Q: What chemical problem does this site pose to a binder? The target is a toxin of the RelE/ParE family, from a type II toxin-antitoxin system in Bacteroidota, and the binder is a nanobody. Residues are numbered sequentially along each chain, not by an antibody scheme.
Target sequence: MEQADRYFNLILDEIEYLAEYPEHGEDYSQIKKEYFRSRIKSHFIFYKINSKIEGIEVIRILHQRMDLESRIYD
Starting nanobody: QVQLQESGGGLVQPGGSLRLSCAASGSVSGIIYRGWYRQPPGKQREWVATILSSDNIFYADSVKGRFAISRDNAKNTVYLQMNDLKPEDTAVYYCNALRGRSKSWGQGTQVTVSS

The two are predicted to dock like this:
């Protein structure tokens, strides 16, 4: 039985963790300026640090089987 | 701080529709996500749907195909369109938002689907 609800709650928990500890994600700036990413299960969370509110700005969440490079530029 | 207010709840027959609204006020810039949860009678609160600032949308399996979350940024309002309602959808519906490191919750709106 797929537990999509538990899977999504893991994604939300990771977003909340990254809001608390923005620098714990992977620095992705060499590929896309100011981007960070974090992997949770089969998804990547792409975000920027927003120091004005002491948190993050989530840019995209992409499944790892998608063409990540073309999706980031959308 | 973000303040949230739900509206649109009520009594509806099975198969009917309702649209819930969640208006946000206060410090609304920088919201990372907005979502809907519900608490059925005598049960724990459960997740329903979430919309991210990136426009990614996720639904609980129990509501996929029947509920639709949407956002009107000009009104700082998130909606939950609920179609084909069933008695098991009866619950207090809460909206929430994450801004920075803070989560905010509304007070809830009752939805009752009478069999």
């Amino acid at each position: 039985m797929e537990q999509a609800d538990r899977y999504f709650n893991l994604i939300l928990d990771e977003i909340e963790y990254l809001a608390e500890y923005p620098e714990h994600g992977e620095d992705y700036s060499q590929i896309k300026k100011e981007y960070f990413r974090s992997r949770i299960k089969s998804h990547f969370i792409f975000y920027k640090i927003n120091s004005k509110i002491e948190g993050i700005e989530v840019i995209r969440i992409l499944h790892q089987r998608m063409d990540l490079e073309s999706r980031i530029y959308d | 701080q973000v303040q949230l207010q739900e509206s649109g709840g009520g009594l509806v027959q099975p198969g009917g529709s309702l649209r819930l609204s969640c208006a946000a006020s206060g410090s609304v810039s920088g919201i990372i996500y907005r979502g809907w949860y519900r608490q059925p009678p005598g049960k724990q609160r459960e997740w329903v749907a979430t919309i991210l600032s990136s426009d990614n949308i996720f639904y609980a399996d129990s509501v996929k195909g029947r509920f639709a979350i949407s956002r009107d940024n000009a009104k700082n309002t998130v909606y939950l369109q609920m179609n084909d309602l069933k008695p098991e959808d009866t619950a207090v519906y809460y909206c929430n938002a994450l801004r920075g490191r803070s989560k905010s919750w509304g007070q809830g709106t009752q939805v009752t689907v009478s069999s």

A: The site is greasy in the middle and charged around it. Target helices offer Phe8, Leu12 and Ile15, and neighboring strands offer Ile56, Val58 and Ile61. Among and around these sit acidic Asp5, Glu16, Glu20 and Glu54, and basic Arg60. A binder has to cover the nonpolar surface while giving the charged groups suitable partners. No measured affinities support anything said here: structures and outcomes alike are computed.

Q: How does the starting nanobody handle that?

A: In its model, CDR2 does much of the nonpolar work: Leu52 lies against the target's Ile15 and Ile61, and Phe58 against Phe8 and Ile61. From CDR1, Ile32 meets Val58, while Tyr33 contacts Leu12 and hydrogen-bonds to Glu16. Framework Trp47 covers Asp5 and Phe8. In CDR3, Arg101 and Lys103 form salt bridges with Glu20 and Glu16. One awkward spot is framework Asp61, whose backbone hydrogen-bonds to the target's Asp5 although the two carry like charges.

Q: Take position 58, at the end of CDR2. What does F58D do?

A: It ranks worse than the parent, which here is the starting design, so Phe58 stays. The binder's Phe58 touches the target's Phe8 and Ile61; Asp58 keeps only the Phe8 contact. Small new contacts from Leu52 to Phe8 and Ser54 to Arg60 don't make up for it in the prediction. A likely reason is that a charged side chain is a poor match for nonpolar neighbors.

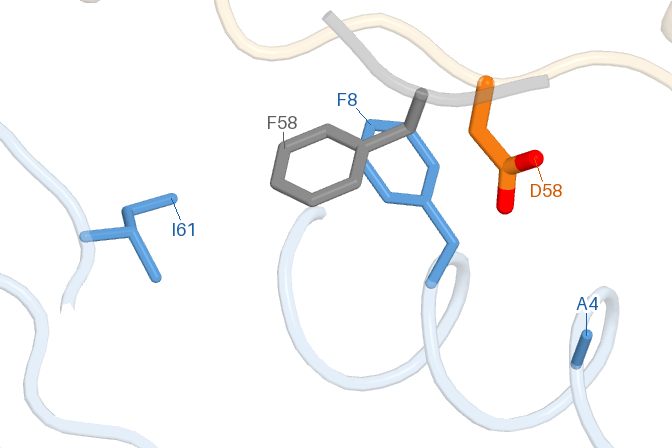
F58D in close-up, with the old side chain in gray, the new one in orange, and the target's Ala4, Phe8 and Ile61 in blue. Each close-up shows one of several predicted models, with close polar atoms joined by dashes; the text goes by what most predictions agree on, which may be fewer bonds.

Q: Next, L52W, also in CDR2. Does the larger aromatic side chain help?

A: No, it comes out far behind the parent in the prediction, and Leu52 is kept. Leucine sits on the target's Ile15 and Ile61. With tryptophan, the model gives no binding arrangement reliable enough to read contacts from. Tryptophan is nonpolar enough for this surface, so its bulk is the likelier problem, though that is an inference.

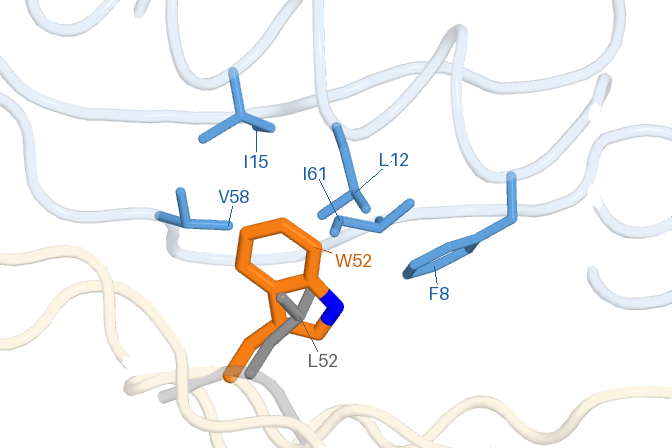
L52W in close-up, with the target's Phe8, Leu12, Ile15, Val58 and Ile61.

Q: What about I32Y in CDR1?

A: This substitution is computed to be unfavorable, and the parent is unchanged. Ile32 rests against the target's Val58. The tyrosine version yields no trustworthy placement, so its contacts can't be compared. Tyrosine is larger and brings a polar hydroxyl, and either feature may suit this nonpolar spot less well.

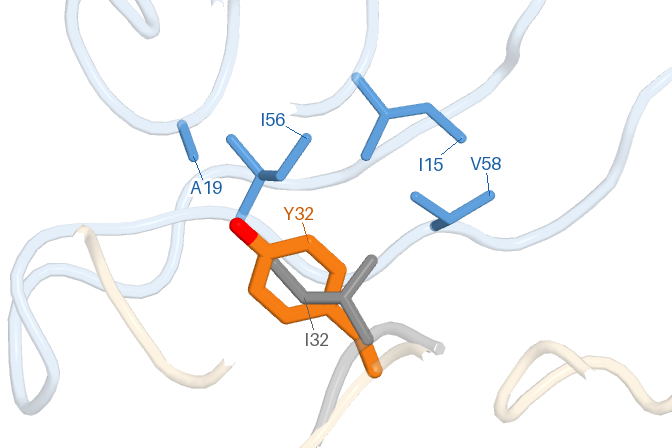
I32Y in close-up, with the target's Ile15, Ala19, Ile56 and Val58.

Q: And S53T, a small change in CDR2 that keeps the hydroxyl?

A: The prediction hardly moves, and the parent carries on with Ser53. The serine side chain hydrogen-bonds to the backbone of the target's Val58, whereas Thr53 only grazes that residue. Nearby, the binder's Tyr33 gains Ile15, Trp47 gains Leu12, and Leu52 trades Ile15 for Val58. These gains may offset the lost hydrogen bond.

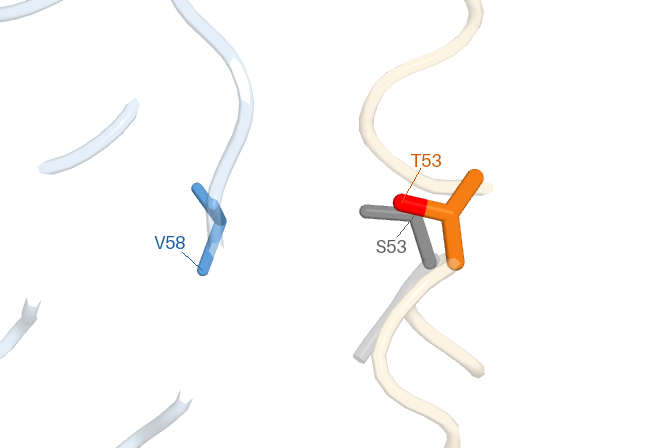
S53T in close-up, beside the target's Val58.

Q: Back to position 58, now with F58M. How does methionine fare?

A: It ranks about level with the parent, so Phe58 remains. Met58 still covers the target's Phe8 but no longer reaches Ile61. Elsewhere, Tyr33 picks up Ile15 and Trp47 picks up Leu12, while Leu52 gives up Ile15. Unlike aspartate, methionine is nonpolar, which probably explains why it is tolerated here.

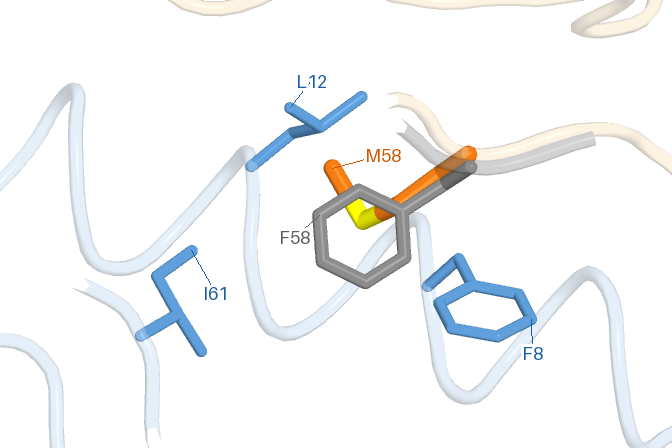
F58M in close-up, with the target's Phe8, Leu12 and Ile61.

Q: Now CDR3. What happens with G100E, which puts an acidic side chain where there was none?

A: The predicted effect is close to neutral, and Gly100 stays in the parent. Gly100 lightly touches the target's Ala19, Ile53, Glu54 and Gly55; Glu100 lightly touches only Ala19 and Ile53. The new side chain finds no partner, perhaps because nearby Glu54 is acidic too. Other contacts shift both ways: Tyr37 gains a hydrogen bond to Asn9, while Tyr33 loses its hydrogen bond to Glu16 and meets Ile15 instead. Leu52 swaps Ile15 for Val58.

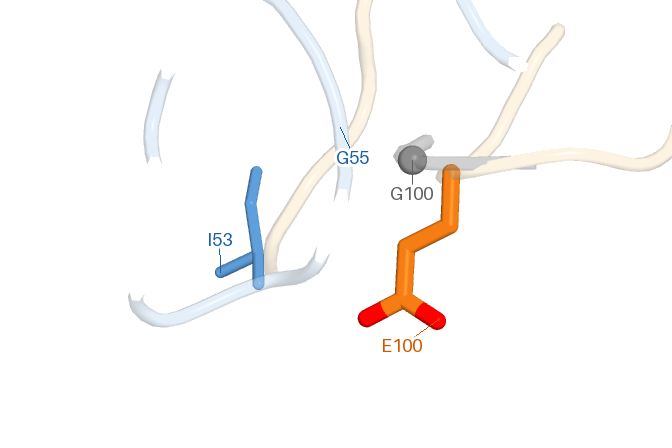
G100E in close-up, with the target's Ile53 and Gly55.

Q: Two positions earlier in CDR3, what does L98I do?

A: It comes out behind the parent, so Leu98 is retained. Here the contacts don't explain the result: leucine and isoleucine both lie against the target's Glu16, and no other change stands out. The two side chains are equally nonpolar and similar in size, differing mainly in where they branch. The prediction prefers leucine, but the model doesn't show why.

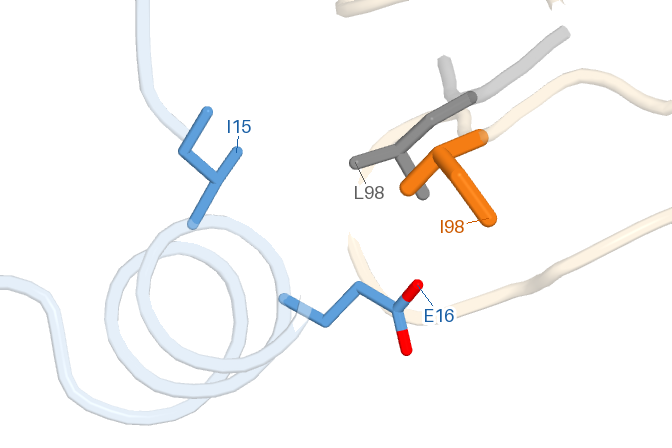
L98I in close-up, with the target's Ile15 and Glu16.

Q: What if position 100 takes the opposite charge, as in G100R?

A: G100R ranks better and becomes the new parent. Where Gly100 made only light contact, the Arg100 side chain forms a salt bridge with the target's Glu54 and hydrogen-bonds to the backbone of Ile53. Ser54 also gains a hydrogen bond to the backbone of Val58, Tyr33 reaches Ile15, and Leu52 moves from Ile15 to Val58. The simplest inference is that a basic side chain answers the acidic Glu54, which glutamate at this position could not do.

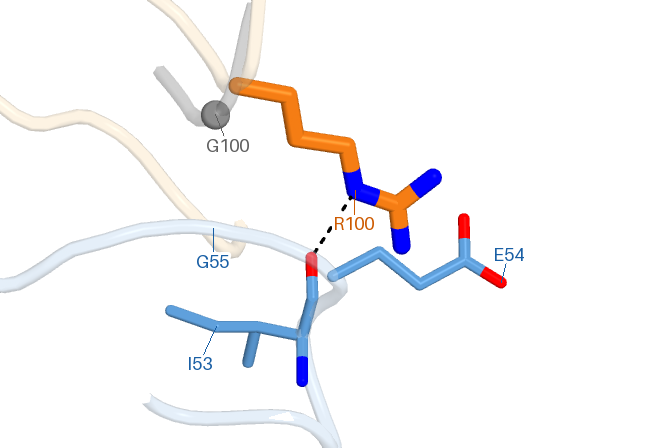
G100R in close-up, with the target's Ile53, Glu54 and Gly55.

Q: With Arg100 in place, position 58 comes up again. What does F58N do?

A: It is computed to be unfavorable, and the parent keeps Phe58. The whole predicted pose changes, so this is more than a local swap. Instead of covering the target's Phe8 and Ile61, Asn58 contacts and hydrogen-bonds to Tyr17. Asparagine carries no charge but is polar, so, as with aspartate, the loss of a nonpolar side chain is a plausible cause.

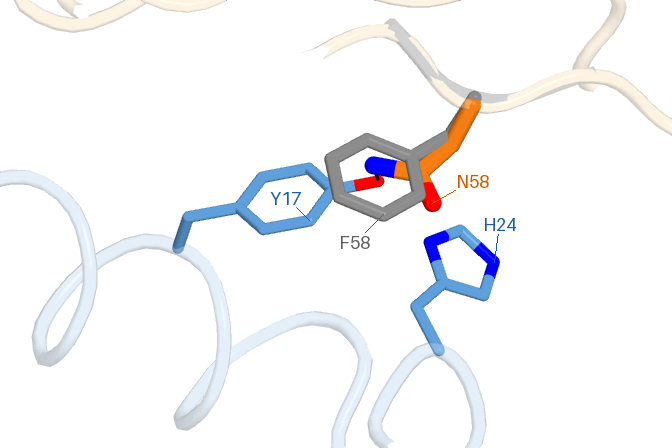
F58N in close-up, with the old binder laid onto the new pose and the target's Tyr17 and His24 drawn.

Q: Does position 100 really need arginine? Consider R100Y.

A: Tyrosine ranks worse than the parent, so Arg100 stays. Tyr100 lies against the target's Ile53, but the salt bridge with Glu54 and the hydrogen bond to the backbone of Ile53 are both gone. Leu98 also loses its contact with Ile15. Tyrosine offers size and an aromatic ring but no positive charge, and that missing charge probably matters beside Glu54.

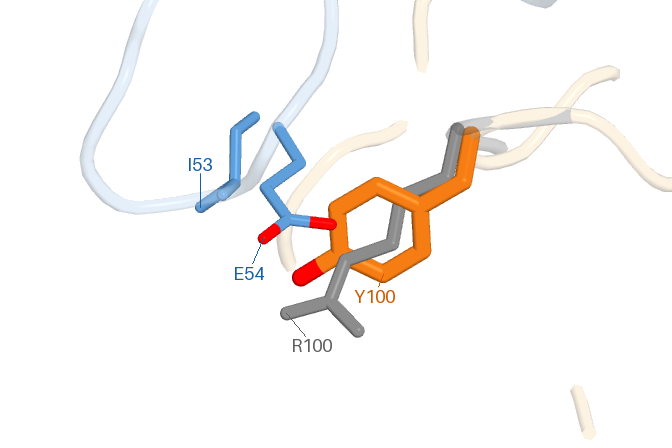
R100Y in close-up, with the target's Ile53 and Glu54.

Q: Turn to CDR1 and S29L. What does a nonpolar side chain do there?

A: The predicted effect is positive, and S29L joins G100R in the new parent. Ser29 makes no steady contact with the target, while Leu29 rests against Ile53. The likely gain is simple: a nonpolar side chain meets a nonpolar residue at a position that was contributing no contact.

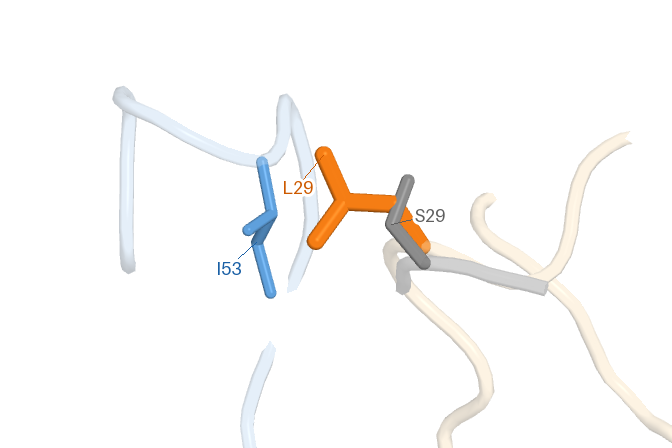
S29L in close-up, beside the target's Ile53.

Q: And N56E in CDR2, which swaps a neutral polar side chain for an acidic one?

A: It comes out ahead in the prediction and is carried forward, so the parent now holds G100R, S29L and N56E. In the previous parent, Asn56 has only slight contact with the target's Ile59 and Arg60. Glu56 lies along Arg60, forms a salt bridge with it, and hydrogen-bonds through its side chain to the backbone of Ile61. Opposite charges give a plausible reason for the gain.

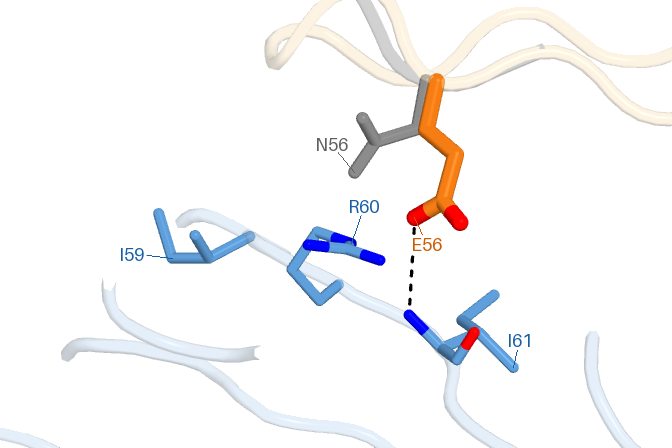
N56E in close-up, with the target's Ile59, Arg60 and Ile61.

Q: What about S102T, in CDR3?

A: It ranks about the same, and Ser102 stays. Neither side chain makes steady contact with the target. With a small, conservative change at a spot away from the contacts, there is little reason to expect a difference.

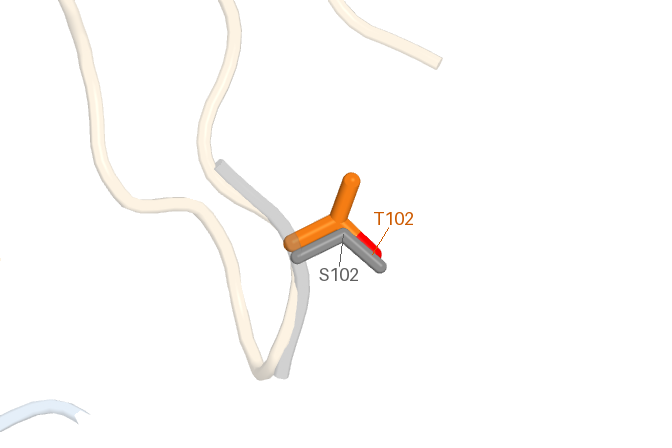
S102T in close-up, with no target residue near enough to be drawn.

Q: And V28T, next to Leu29 in CDR1?

A: Again the prediction shows no real change, and Val28 is kept. Valine and threonine are similar in size, and neither steadily touches the target. Threonine is more polar, but that seems to count for little without a target residue nearby.

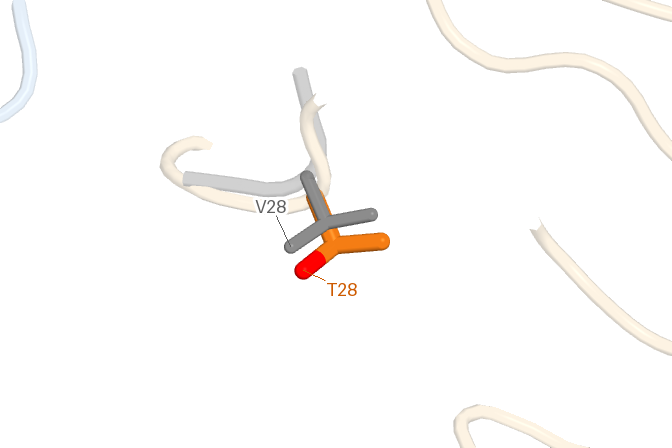
V28T in close-up, with no target residue near enough to be drawn.

Q: Does T50V, in CDR2, improve the nonpolar fit?

A: Not measurably in the ranking: it is level with the parent, which keeps Thr50. The contacts do look a little fuller, since Thr50 only brushes the target's Phe8 and Leu12 while Val50 lies against both. The model doesn't show why this brings no predicted benefit.

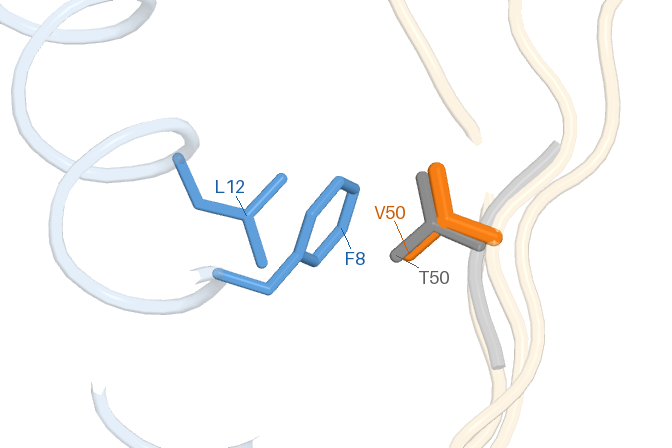
T50V in close-up, with the target's Phe8 and Leu12.

Q: What does Y33K do in CDR1, given that acidic Glu16 is part of the site?

A: It ranks far worse, and Tyr33 stays. In the parent, Tyr33 covers the target's Leu12 and Ile15. The lysine version gives no reliable binding arrangement, so no new pairing with Glu16 can be claimed. Replacing an aromatic side chain with a charged one probably costs too much against those two nonpolar residues.

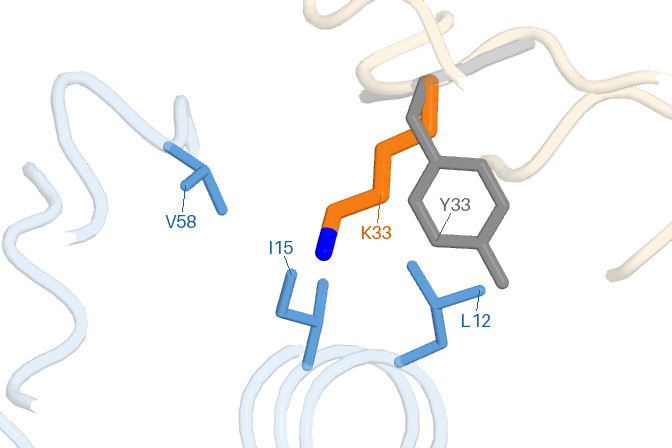
Y33K in close-up, with the variant laid onto the earlier design's pose and the target's Leu12, Ile15 and Val58 drawn.

Q: How does D55G, in CDR2, compare?

A: The two designs are predicted to be equivalent, and the parent retains Asp55. Neither aspartate nor glycine makes steady contact with the target. Removing a charge here seems to matter little, presumably because it has no close partner.

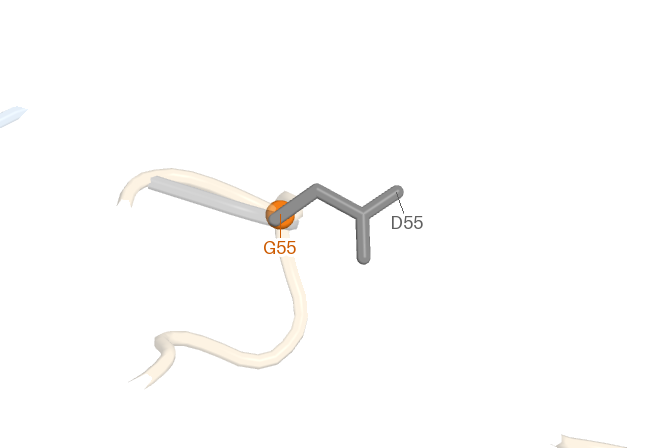
D55G in close-up, with no target residue near enough to be drawn.

Q: And R101H, beside Arg100 in CDR3?

A: It makes no clear difference to the ranking, so Arg101 remains. In the parent, Arg101 lies against the target's Glu20; His101 keeps that contact and adds Ala19. Holding on to Glu20 may be why the swap is tolerated.

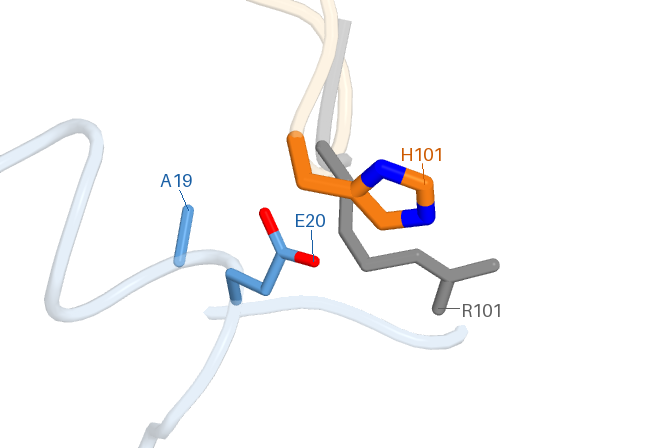
R101H in close-up, with the target's Ala19 and Glu20.

Q: Which design ends up as the overall best?

A: The one carrying S29L/N56E/G100R, which ranks far better than the starting nanobody in the prediction. Its modelled interface is only moderately confident.
Final nanobody: QVQLQESGGGLVQPGGSLRLSCAASGSVLGIIYRGWYRQPPGKQREWVATILSSDEIFYADSVKGRFAISRDNAKNTVYLQMNDLKPEDTAVYYCNALRRRSKSWGQGTQVTVSS

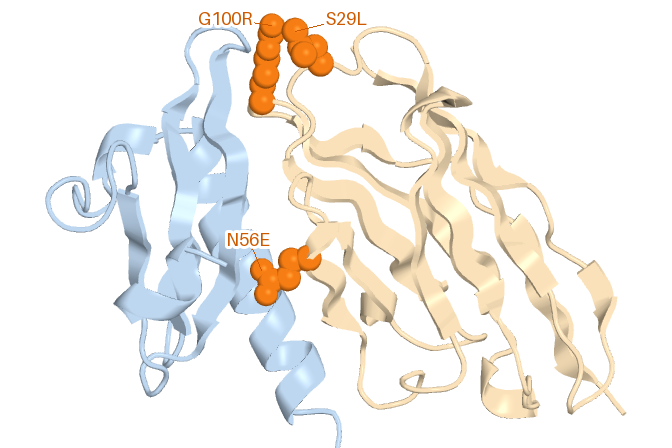
The whole final complex, with the target in pale blue, the binder in pale orange, and the side chains that differ from the start shown as orange spheres.

Q: So what does this target want from a binder?

A: The predictions favor a nonpolar core with charges matched around it. In CDR2, position 58 calls for a nonpolar side chain: phenylalanine and methionine rank alike, while aspartate and asparagine fall behind. Leucine at 52 beats bulky tryptophan, and isoleucine at 32 beats tyrosine. Tyr33 should stay aromatic rather than become lysine, the only alternative tried. Leu98 is preferred to isoleucine, for reasons the contacts leave open.

Q: And the charges?

A: Each needs its opposite. Position 100 favors arginine, facing the target's Glu54; glycine, glutamate and tyrosine all rank lower. Position 56 favors glutamate, facing Arg60. Lys103 pairs with Glu16 in the final model, though no substitution tests it. Position 101 is more forgiving, since histidine does as well as arginine near Glu20.

Q: What is best avoided, and where is there freedom?

A: The predictions argue against polar or charged side chains over the nonpolar core, and against extra bulk at position 52. Leucine at 29 shows that a position without contacts can gain from reaching a nonpolar neighbor, here Ile53. By contrast, the single changes tried at 28, 55 and 102, all away from steady contact, leave the ranking about where it was, as do the mild ones at 50 and 53. Those positions look tolerant, but one substitution each is thin evidence.